Engineer: What surface does the binder cover on this target, a chalcone isomerase domain-containing protein from flowering plants?

The target sequence is MASSVEGKGNEGANIEPKTGVSFPIKLGVDGHGTPLDLNGVGLRKKSIMGFGLKIYSFGIYADNNKLREQVRSKFGEGVNEVTKEIFELVIDSDAPMMVRLVMVFGGLTMSLVRKSLDEGIGASIKKLTGQKHEELLNKLMGEVQGGLKLPTGSIIEISRLPGFVLQTKVKGEVVGKTESELLCRAYFNMYLGEDPFDQDAKESFGKFLISSF

The starting design, a 92-residue minibinder, is SDEEEEAEYEAELEFVEIVIPNWKKGLKQLKKDHKEVKKKVKAAGGEDRKELEKEREAIEDMMVLVANGIEHLKARRELLKRKIAEVRERMQ

The two are predicted to dock like this:
Amino acid sequence: MASSVEGKGNEGANIEPKTGVSFPIKLGVDGHGTPLDLNGVGLRKKSIMGFGLKIYSFGIYADNNKLREQVRSKFGEGVNEVTKEIFELVIDSDAPMMVRLVMVFGGLTMSLVRKSLDEGIGASIKKLTGQKHEELLNKLMGEVQGGLKLPTGSIIEISRLPGFVLQTKVKGEVVGKTESELLCRAYFNMYLGEDPFDQDAKESFGKFLISSF
Amino acid sequence: SDEEEEAEYEAELEFVEIVIPNWKKGLKQLKKDHKEVKKKVKAAGGEDRKELEKEREAIEDMMVLVANGIEHLKARRELLKRKIAEVRERMQ
């Protein structure tokens, strides 16, 4: 019972079951003093030329203390079910969050990832605002050479930082950083919105978030 | 179990063996489409040219993805063959 103050890891749910990719249960983010907790893991699949391929596994990390305080403030202490409104609060927050992507399909380059993110973020912006905002799509990936190959095991980390800063790391190096509430919302809508990449990952995120209520 | 692991590898190997030749045929068609759209872009102006340039770019992106993917799948195929052999050896 009296375990260490570790204490809020999502133990036993840190391996993405379809690929076997393992995710640390806690990760630090630059400039944030508290490590983020792993709230869920998932898999992005995509149909390419008529075949469904596994593209990357992902882990969604959050500052759960900050998010839980926001949930408590808005919905009270009697939260016992995951709701659409809770996911909307998470998407709209500037509480620190990060998604770690681990490539499982070795055919990608940064140009292809950039295009895929532009398409996904564009679709999210349309869902969130009812309009396309294509000029905002170019800011996320910054200075990385488009031809950079991303073999299996390559890591991309995209983080929301306080003040609605969205930061991209590729293979451990920061390659883009921009302040935009809309981009932050659009990005996390792909994972936690109404059409998430992995519904089980979204549900795991929500359950872990409210497990302390 | 070793039997479940072998079956999973064998199913993936079968999938990979189907995708590779289909994607090779698809890449040949993409190369043909690319040549045709490049001719149309060269002959076009104004808004028609802009639309055709978007089409050319989409074809180029898919060509890169499919070519890289074929090489990835070939490597995956050889790895799966090794994994299957290893599981079968464990089961002796």
């Amino acid at each position: 019972m009296a375990s260490s103050v570790e204490g809020k890891g999502n133990e036993g749910a840190n391996i993405e079951p379809k690929t076997g990719v393992s995710f640390p249960i806690k990760l630090g983010v630059d400039g944030h003093g508290t490590p983020l907790d792993l709230n869920g893991v998932g898999l992005r699949k995509k149909s390419i030329m008529g075949f469904g391929l596994k593209i990357y596994s992902f882990g969604i990390y959050a500052d759960n203390n900050k998010l839980r305080e926001q949930v408590r403030s808005k919905f009270g202490e009697g939260v016992n079910e995951v709701t659409k409104e809770i996911f909307e609060l998470v998407i709209d927050s500037d509480a620190p969050m990060m998604v770690r992507l681990v490539m499982v399909f070795g055919g990608l380059t940064m140009s292809l990832v950039r295009k895929s993110l532009d398409e996904g973020i564009g679709a999210s912006i349309k869902k969130l605002t009812g309009q396309k905002h294509e000029e905002l799509l170019n800011k996320l990936m910054g200075e990385v050479q488009g031809g950079l190959k991303l073999p299996t095991g390559s890591i991309i980390e995209i983080s929301r930082l306080p003040g609605f800063v969205l930061q991209t790391k590729v293979k451990g190096e920061v390659v883009g950083k921009t302040e935009s509430e809309l981009l932050c919302r659009a990005y996390f809508n792909m994972y936690l919105g109404e059409d998430p990449f992995d519904q089980d990952a979204k549900e795991s995120f929500g359950k872990f978030l409210i497990s302390s209520f | 179990s070793d039997e479940e692991e072998e079956a999973e590898y064998e199913a993936e190997l079968e999938f990979v063996e189907i995708v590779i030749p289909n994607w090779k045929k698809g890449l040949k068609q993409l190369k043909k489409d690319h040549k045709e759209v490049k001719k149309k872009v060269k002959a076009a102006g104004g808004e028609d040219r802009k639309e055709l340039e978007k089409e050319r770019e989409a074809i180029e992106d898919m060509m890169v993805l499919v070519a890289n993917g074929i090489e990835h799948l070939k490597a995956r195929r050889e790895l799966l063959k090794r994994k299957i052999a290893e599981v079968r050896e464990r089961m002796q």

Analyst: Two binder helices cover a largely hydrophobic patch. It includes the target's Ile48, Met49, Phe51 and Leu53, a loop carrying Phe105, Gly106 and Gly107, and a helix bearing Leu112 and Lys115. All structures and binding outcomes here are computed predictions, not measurements.

Engineer: The first candidate mutates leucine 65 to isoleucine in the binder's second helix. Is it predicted to bind worse than the starting design?

Analyst: Yes, far worse. Leu65 rests against the target's Ile48 and Leu112. Isoleucine is equally large but branches nearer the backbone, which may alter the fit. The candidate has no reliable modelled placement, so its contacts cannot tell us.

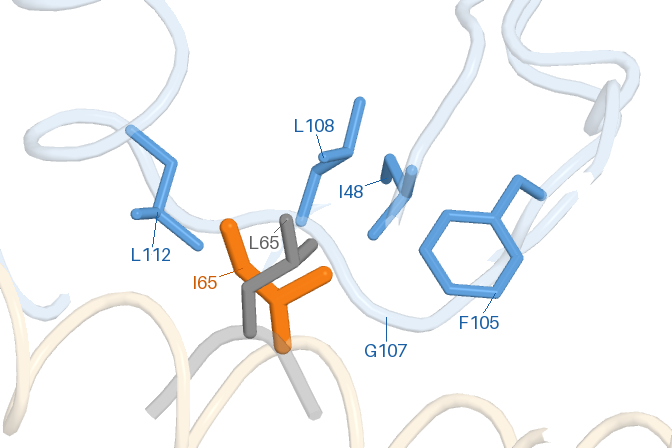
Leucine 65 to isoleucine near the target's Ile48 and Leu112, with the old side chain gray, the new one orange and target residues blue. The close-ups each come from a single predicted structure, whose polar contacts are dashed; the text counts only contacts that most of the models share.

Engineer: Could asparagine 22 to methionine with glycine 26 to isoleucine, both in the first helix, weaken binding?

Analyst: Yes, it likely weakens it greatly. Asn22 lies against the target's Phe51, and Gly26 grazes its Met49. Larger side chains might crowd those residues, but the new complex is too uncertain to show that.

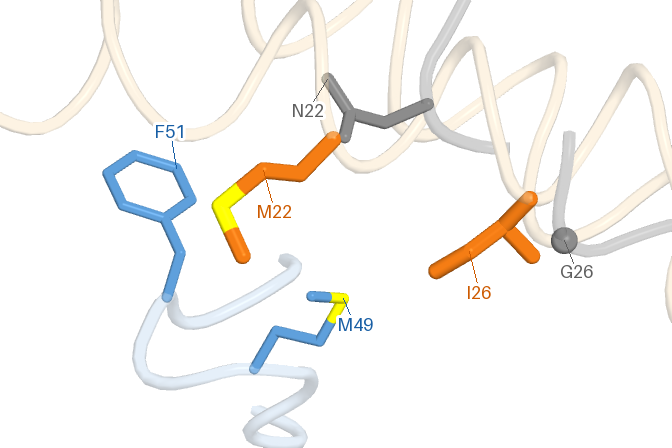
Asparagine 22 to methionine and glycine 26 to isoleucine, with the target's Met49 and Phe51.

Engineer: How would you classify the effect of valine 66 to glycine with glycine 69 to alanine?

Analyst: Predicted binding is sharply decreased, with no dependable arrangement. Glycine removes the side chain that meets the target's Met49, and it tends to loosen helices. Alanine adds a methyl where Gly69 skims the target's Phe105 and Gly107. Either could be responsible.

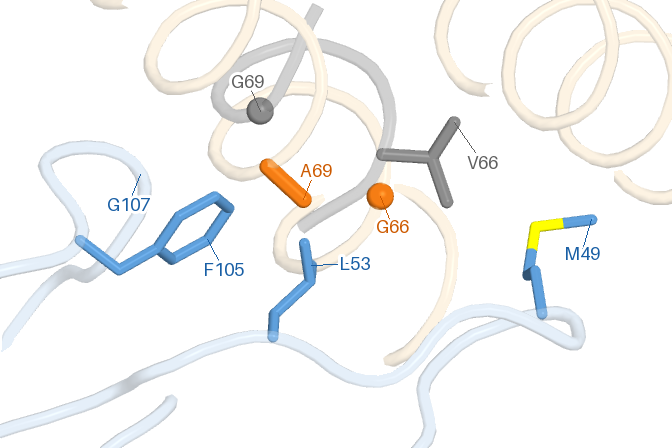
Valine 66 to glycine and glycine 69 to alanine, overlaid on the earlier pose near the target's Met49, Phe105 and Gly107.

Engineer: With valine 19 to leucine and valine 64 to leucine, would the binder hold on more firmly?

Analyst: No, much less firmly in the prediction. Val19 touches the target's Phe51, while Val64 has no consistent partner. Both stay hydrophobic but lengthen, so shape may matter, though no trustworthy complex emerges to check.

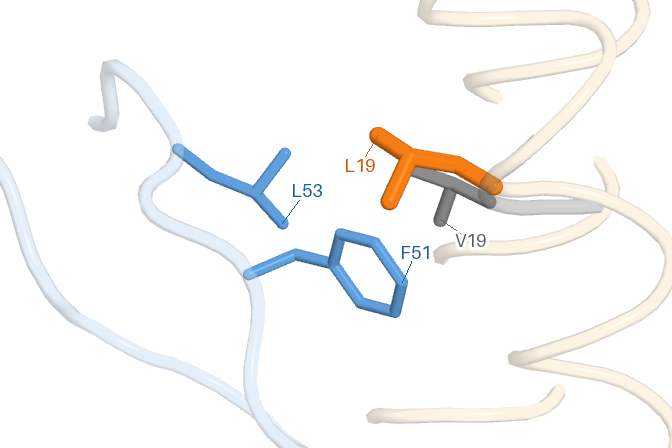
Valine 19 to leucine, overlaid on the earlier pose beside the target's Phe51 and Leu53.

Engineer: Is a candidate with isoleucine 18 to alanine and leucine 65 to isoleucine worse at binding?

Analyst: No, it is predicted to be far better, and becomes the parent sequence. Ile18 leans on the target's Phe51, whereas Ala18 only brushes it. Ile65 keeps the target's Ile48 and Leu112 and adds Phe105, and the binder's Glu57 gains a salt bridge to the target's Lys115. Since Ile65 alone fares badly, Ala18 makes the difference in this pairing, perhaps by giving the helices room to settle.

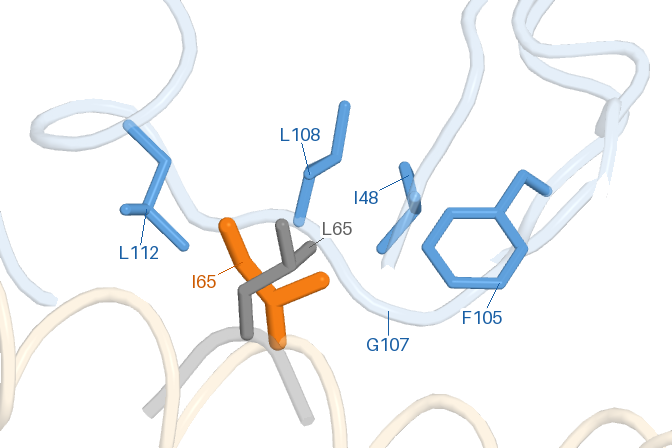
Leucine 65 to isoleucine among the target's Ile48, Phe105 and Leu112.

Engineer: Could asparagine 22 to glycine weaken the interaction?

Analyst: Yes, a large loss is expected against the new parent sequence. Glycine gives up the side chain that meets the target's Phe51 and makes the helix more flexible. The binder's position becomes uncertain, leaving the cause open.

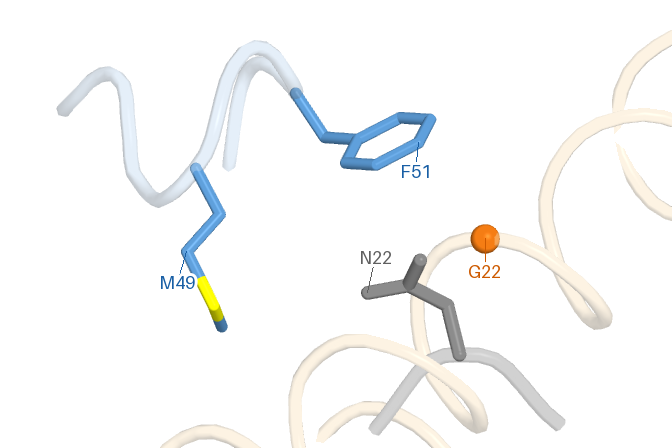
Asparagine 22 to glycine near the target's Met49 and Phe51.

Engineer: Does aspartate 61 to glutamate with asparagine 68 to leucine increase binding, decrease it or leave it unchanged?

Analyst: Computed binding decreases greatly, and no convincing complex forms. Asp61 touches the target's Leu112 and pairs with its Lys115; glutamate keeps the charge but extends its reach. Asn68 sits against the target's Gly107, whose backbone may suit an amide better than leucine. The two effects cannot be separated.

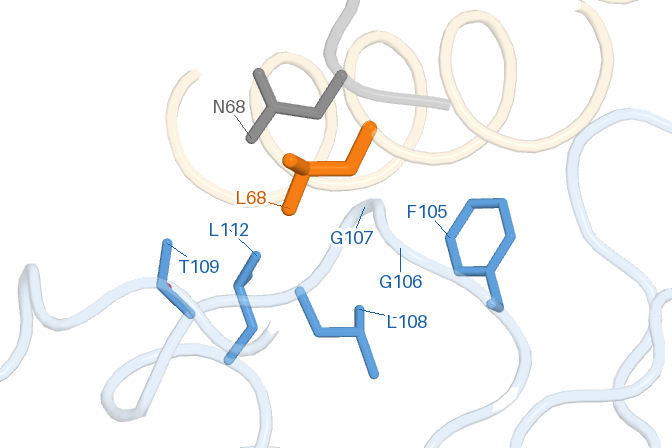
Asparagine 68 to leucine, overlaid on the earlier pose by the target's Gly106, Gly107 and Leu108.

Engineer: Would alanine 18 to isoleucine with glutamate 53 to lysine give a firmer hold?

Analyst: No, a far looser one is predicted, with no settled position. Restoring bulk beside the target's Phe51 recreates the Ile18 and Ile65 combination that fared badly before. The binder's Glu53 has no regular target contact, but its charge reversal could also contribute.

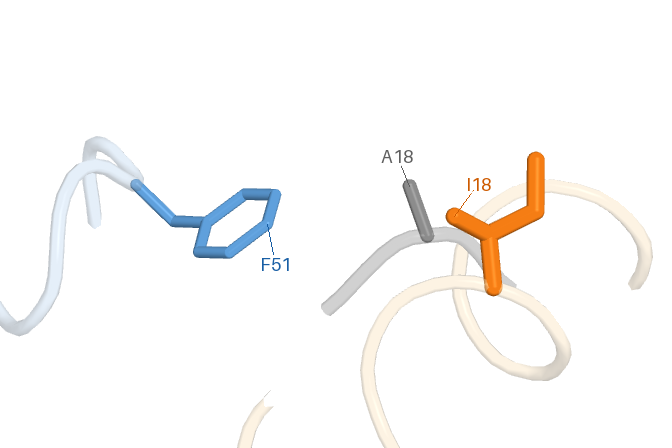
Alanine 18 to isoleucine beside the target's Phe51.

Engineer: Is leucine 30 to tyrosine with glutamate 57 to arginine worse than the parent sequence?

Analyst: Yes, its modelled binding is far worse. Leu30 only grazes the target's Met49, and tyrosine is bulkier. Arginine replaces a salt-bridge partner of the target's Lys115 with a like charge. Repulsion is plausible, but the new contacts are unresolved.

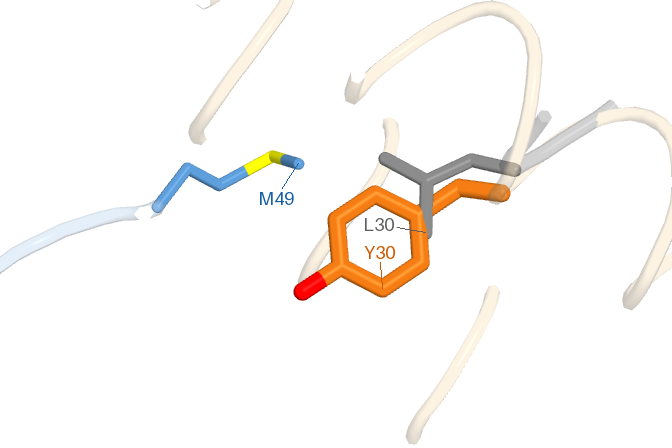
Leucine 30 to tyrosine, overlaid on the earlier pose near the target's Met49.

Engineer: Could phenylalanine 15 to methionine with methionine 62 to glutamate weaken binding?

Analyst: Yes, probably by a lot, and the model offers no credible placement. Phe15 lays a ring against the target's Phe51 and Leu53, while Met62 meets its Met49. Losing that ring or putting a charge beside a nonpolar residue could each be costly.

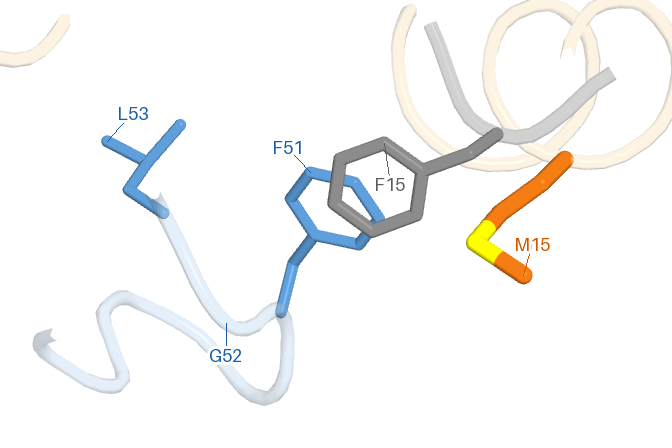
Phenylalanine 15 to methionine near the target's Phe51, Gly52 and Leu53.

Engineer: How do you classify phenylalanine 15 to isoleucine with valine 19 to tryptophan?

Analyst: As a steep decrease in predicted binding. Both original residues contact the target's Phe51, and the mutations shrink one while greatly enlarging the other. Hydrophobicity alone seems insufficient here, although the resulting geometry is unclear.

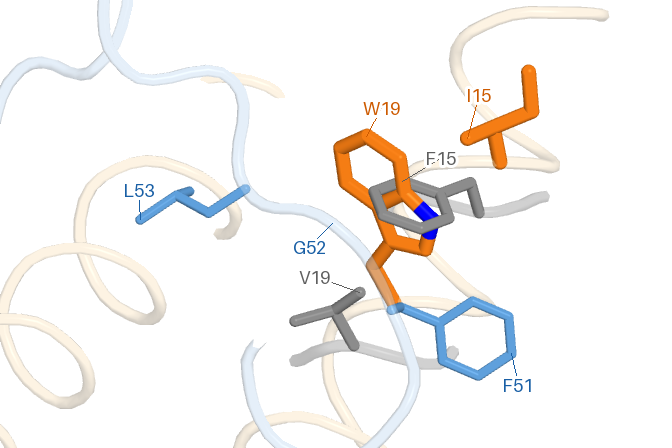
Phenylalanine 15 to isoleucine and valine 19 to tryptophan, with the target's Phe51 and Leu53.

Engineer: Would the binder grip more firmly with aspartate 61 to tryptophan?

Analyst: No, it is expected to grip far less firmly, with no well-defined pose. Tryptophan cannot form the salt bridge to the target's Lys115 and brings a large ring near its Leu112. Together with the glutamate candidate, this suggests a preference for a short acidic side chain.

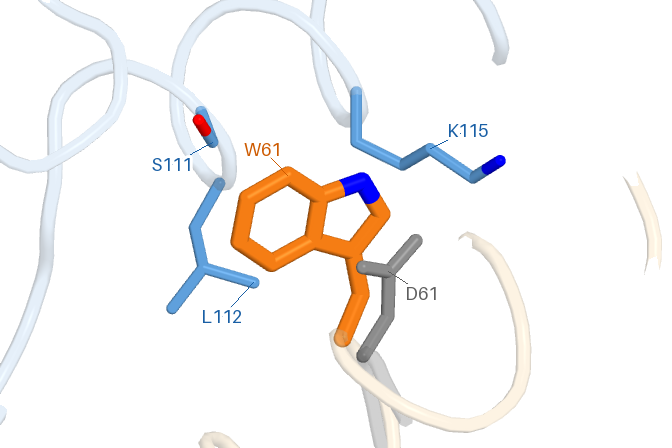
Aspartate 61 to tryptophan by the target's Ser111, Leu112 and Lys115.

Engineer: Is tryptophan 23 to phenylalanine with leucine 73 to phenylalanine worse at binding?

Analyst: No, it is predicted to be better, and becomes the parent sequence. Phe23 keeps the target's Ile48, Met49 and Phe51 but gives up Leu53 and Phe105. Phe73 takes over exactly those two, where Leu73 makes no lasting contact. The binder's Asn68 also gains a hydrogen bond to the target's Gly107 backbone. Two rings may cover this patch better than one, so the credit belongs to the pair.

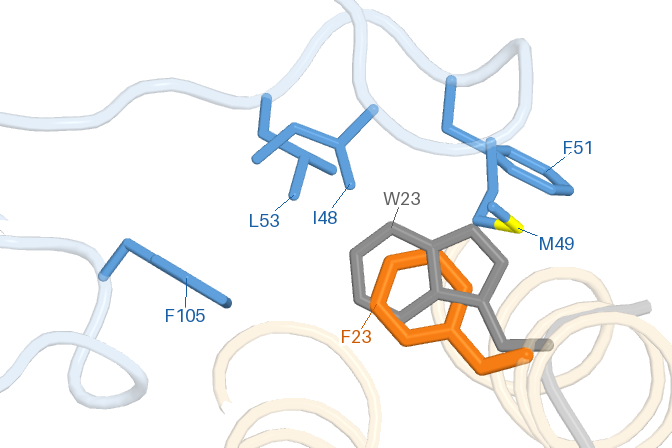
Tryptophan 23 to phenylalanine among the target's Ile48, Met49, Phe51, Leu53 and Phe105.

Engineer: Could asparagine 22 to glycine weaken this parent sequence?

Analyst: Unlikely; it should strengthen binding, and the mutation is carried forward. Asn22 presses against the target's Phe51, while Gly22 hardly reaches it, so the contacts do not explain the gain. The same mutation fares far worse before Phe23 and Phe73 arrive, suggesting that those rings change what position 22 needs.

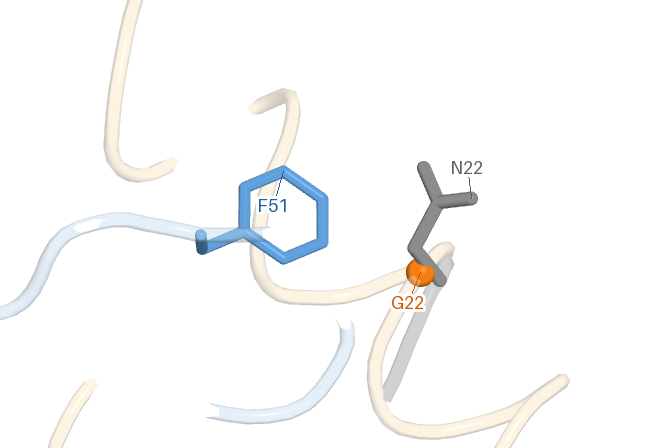
Asparagine 22 to glycine beside the target's Phe51.

Engineer: Is binding increased, decreased or unchanged by isoleucine 65 to leucine?

Analyst: Decreased, according to the prediction. Both side chains reach the target's Ile48, Phe105 and Leu112, but only isoleucine also reaches its Leu108. That may explain the preference in this parent sequence, even though isoleucine is disfavored in the starting design.

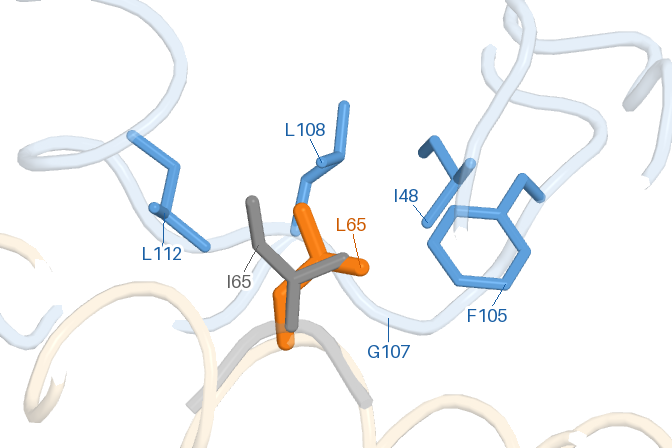
Isoleucine 65 to leucine among the target's Ile48, Phe105, Leu108 and Leu112.

Engineer: With valine 19 to glutamate and valine 64 to isoleucine, would the hold be firmer?

Analyst: No, the computed hold is much weaker, and the binder has no clear placement. Glutamate puts a charge where Val19 meets the target's Phe51. Val64 now touches the target's Leu112, so extra bulk there might interfere too.

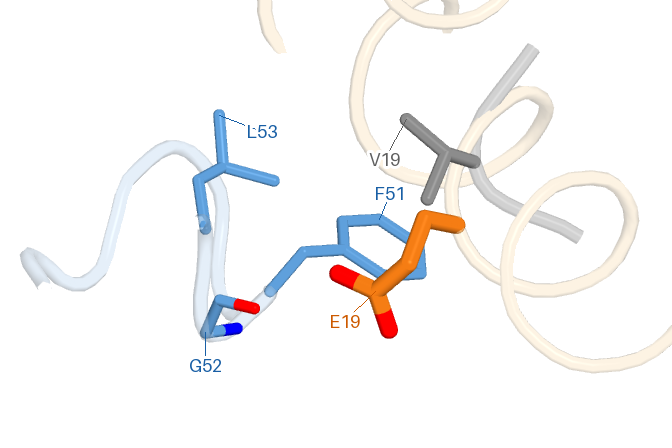
Valine 19 to glutamate, overlaid on the earlier pose near the target's Phe51 and Leu53.

Engineer: Which design comes out best overall?

Analyst: The one carrying Ala18, Gly22, Phe23, Ile65 and Phe73. It is predicted to bind far better than the starting design, with a confidently modelled interface.

Its sequence is SDEEEEAEYEAELEFVEAVIPGFKKGLKQLKKDHKEVKKKVKAAGGEDRKELEKEREAIEDMMVIVANGIEHFKARRELLKRKIAEVRERMQ

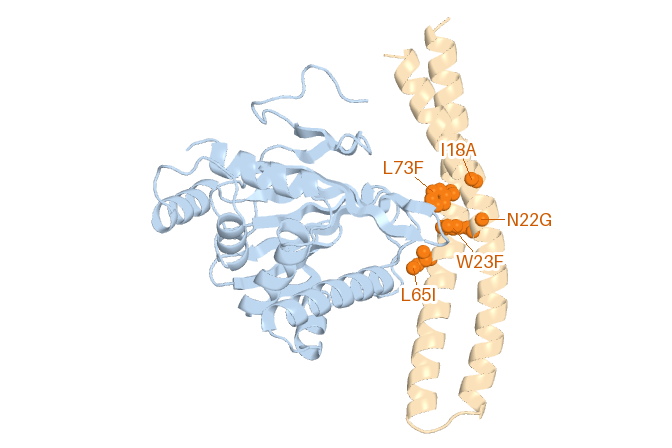
The whole final complex, with the target pale blue, the binder pale orange and side chains that differ from the start as orange spheres.

Engineer: So what does this target want from a binder?

Analyst: The predictions favor closely fitted hydrophobic side chains. The binder's Phe15, Val19 and Phe23 surround the target's Phe51, while Phe73 covers its Leu53 and Phe105. The binder's Met62 and Val66 meet the target's Met49, Val64 meets its Leu112, and Ile65 spans its Ile48, Phe105, Leu108 and Leu112.

Polar groups complete the interface: the binder's Asp61 pairs with the target's Lys115, and its Asn68 and His72 hydrogen-bond to the backbone of the target's Gly107 and Gly106, respectively.

Small residues are favored at binder positions 18 and 22, but context matters: Ile65 helps with Ala18 present, and Gly22 only alongside Phe23 and Phe73. The predictions discourage replacing Asp61. They also warn against extra bulk around the target's Phe51, charges against its hydrophobic patch and positive charge facing its Lys115, though those warnings rest largely on paired mutations.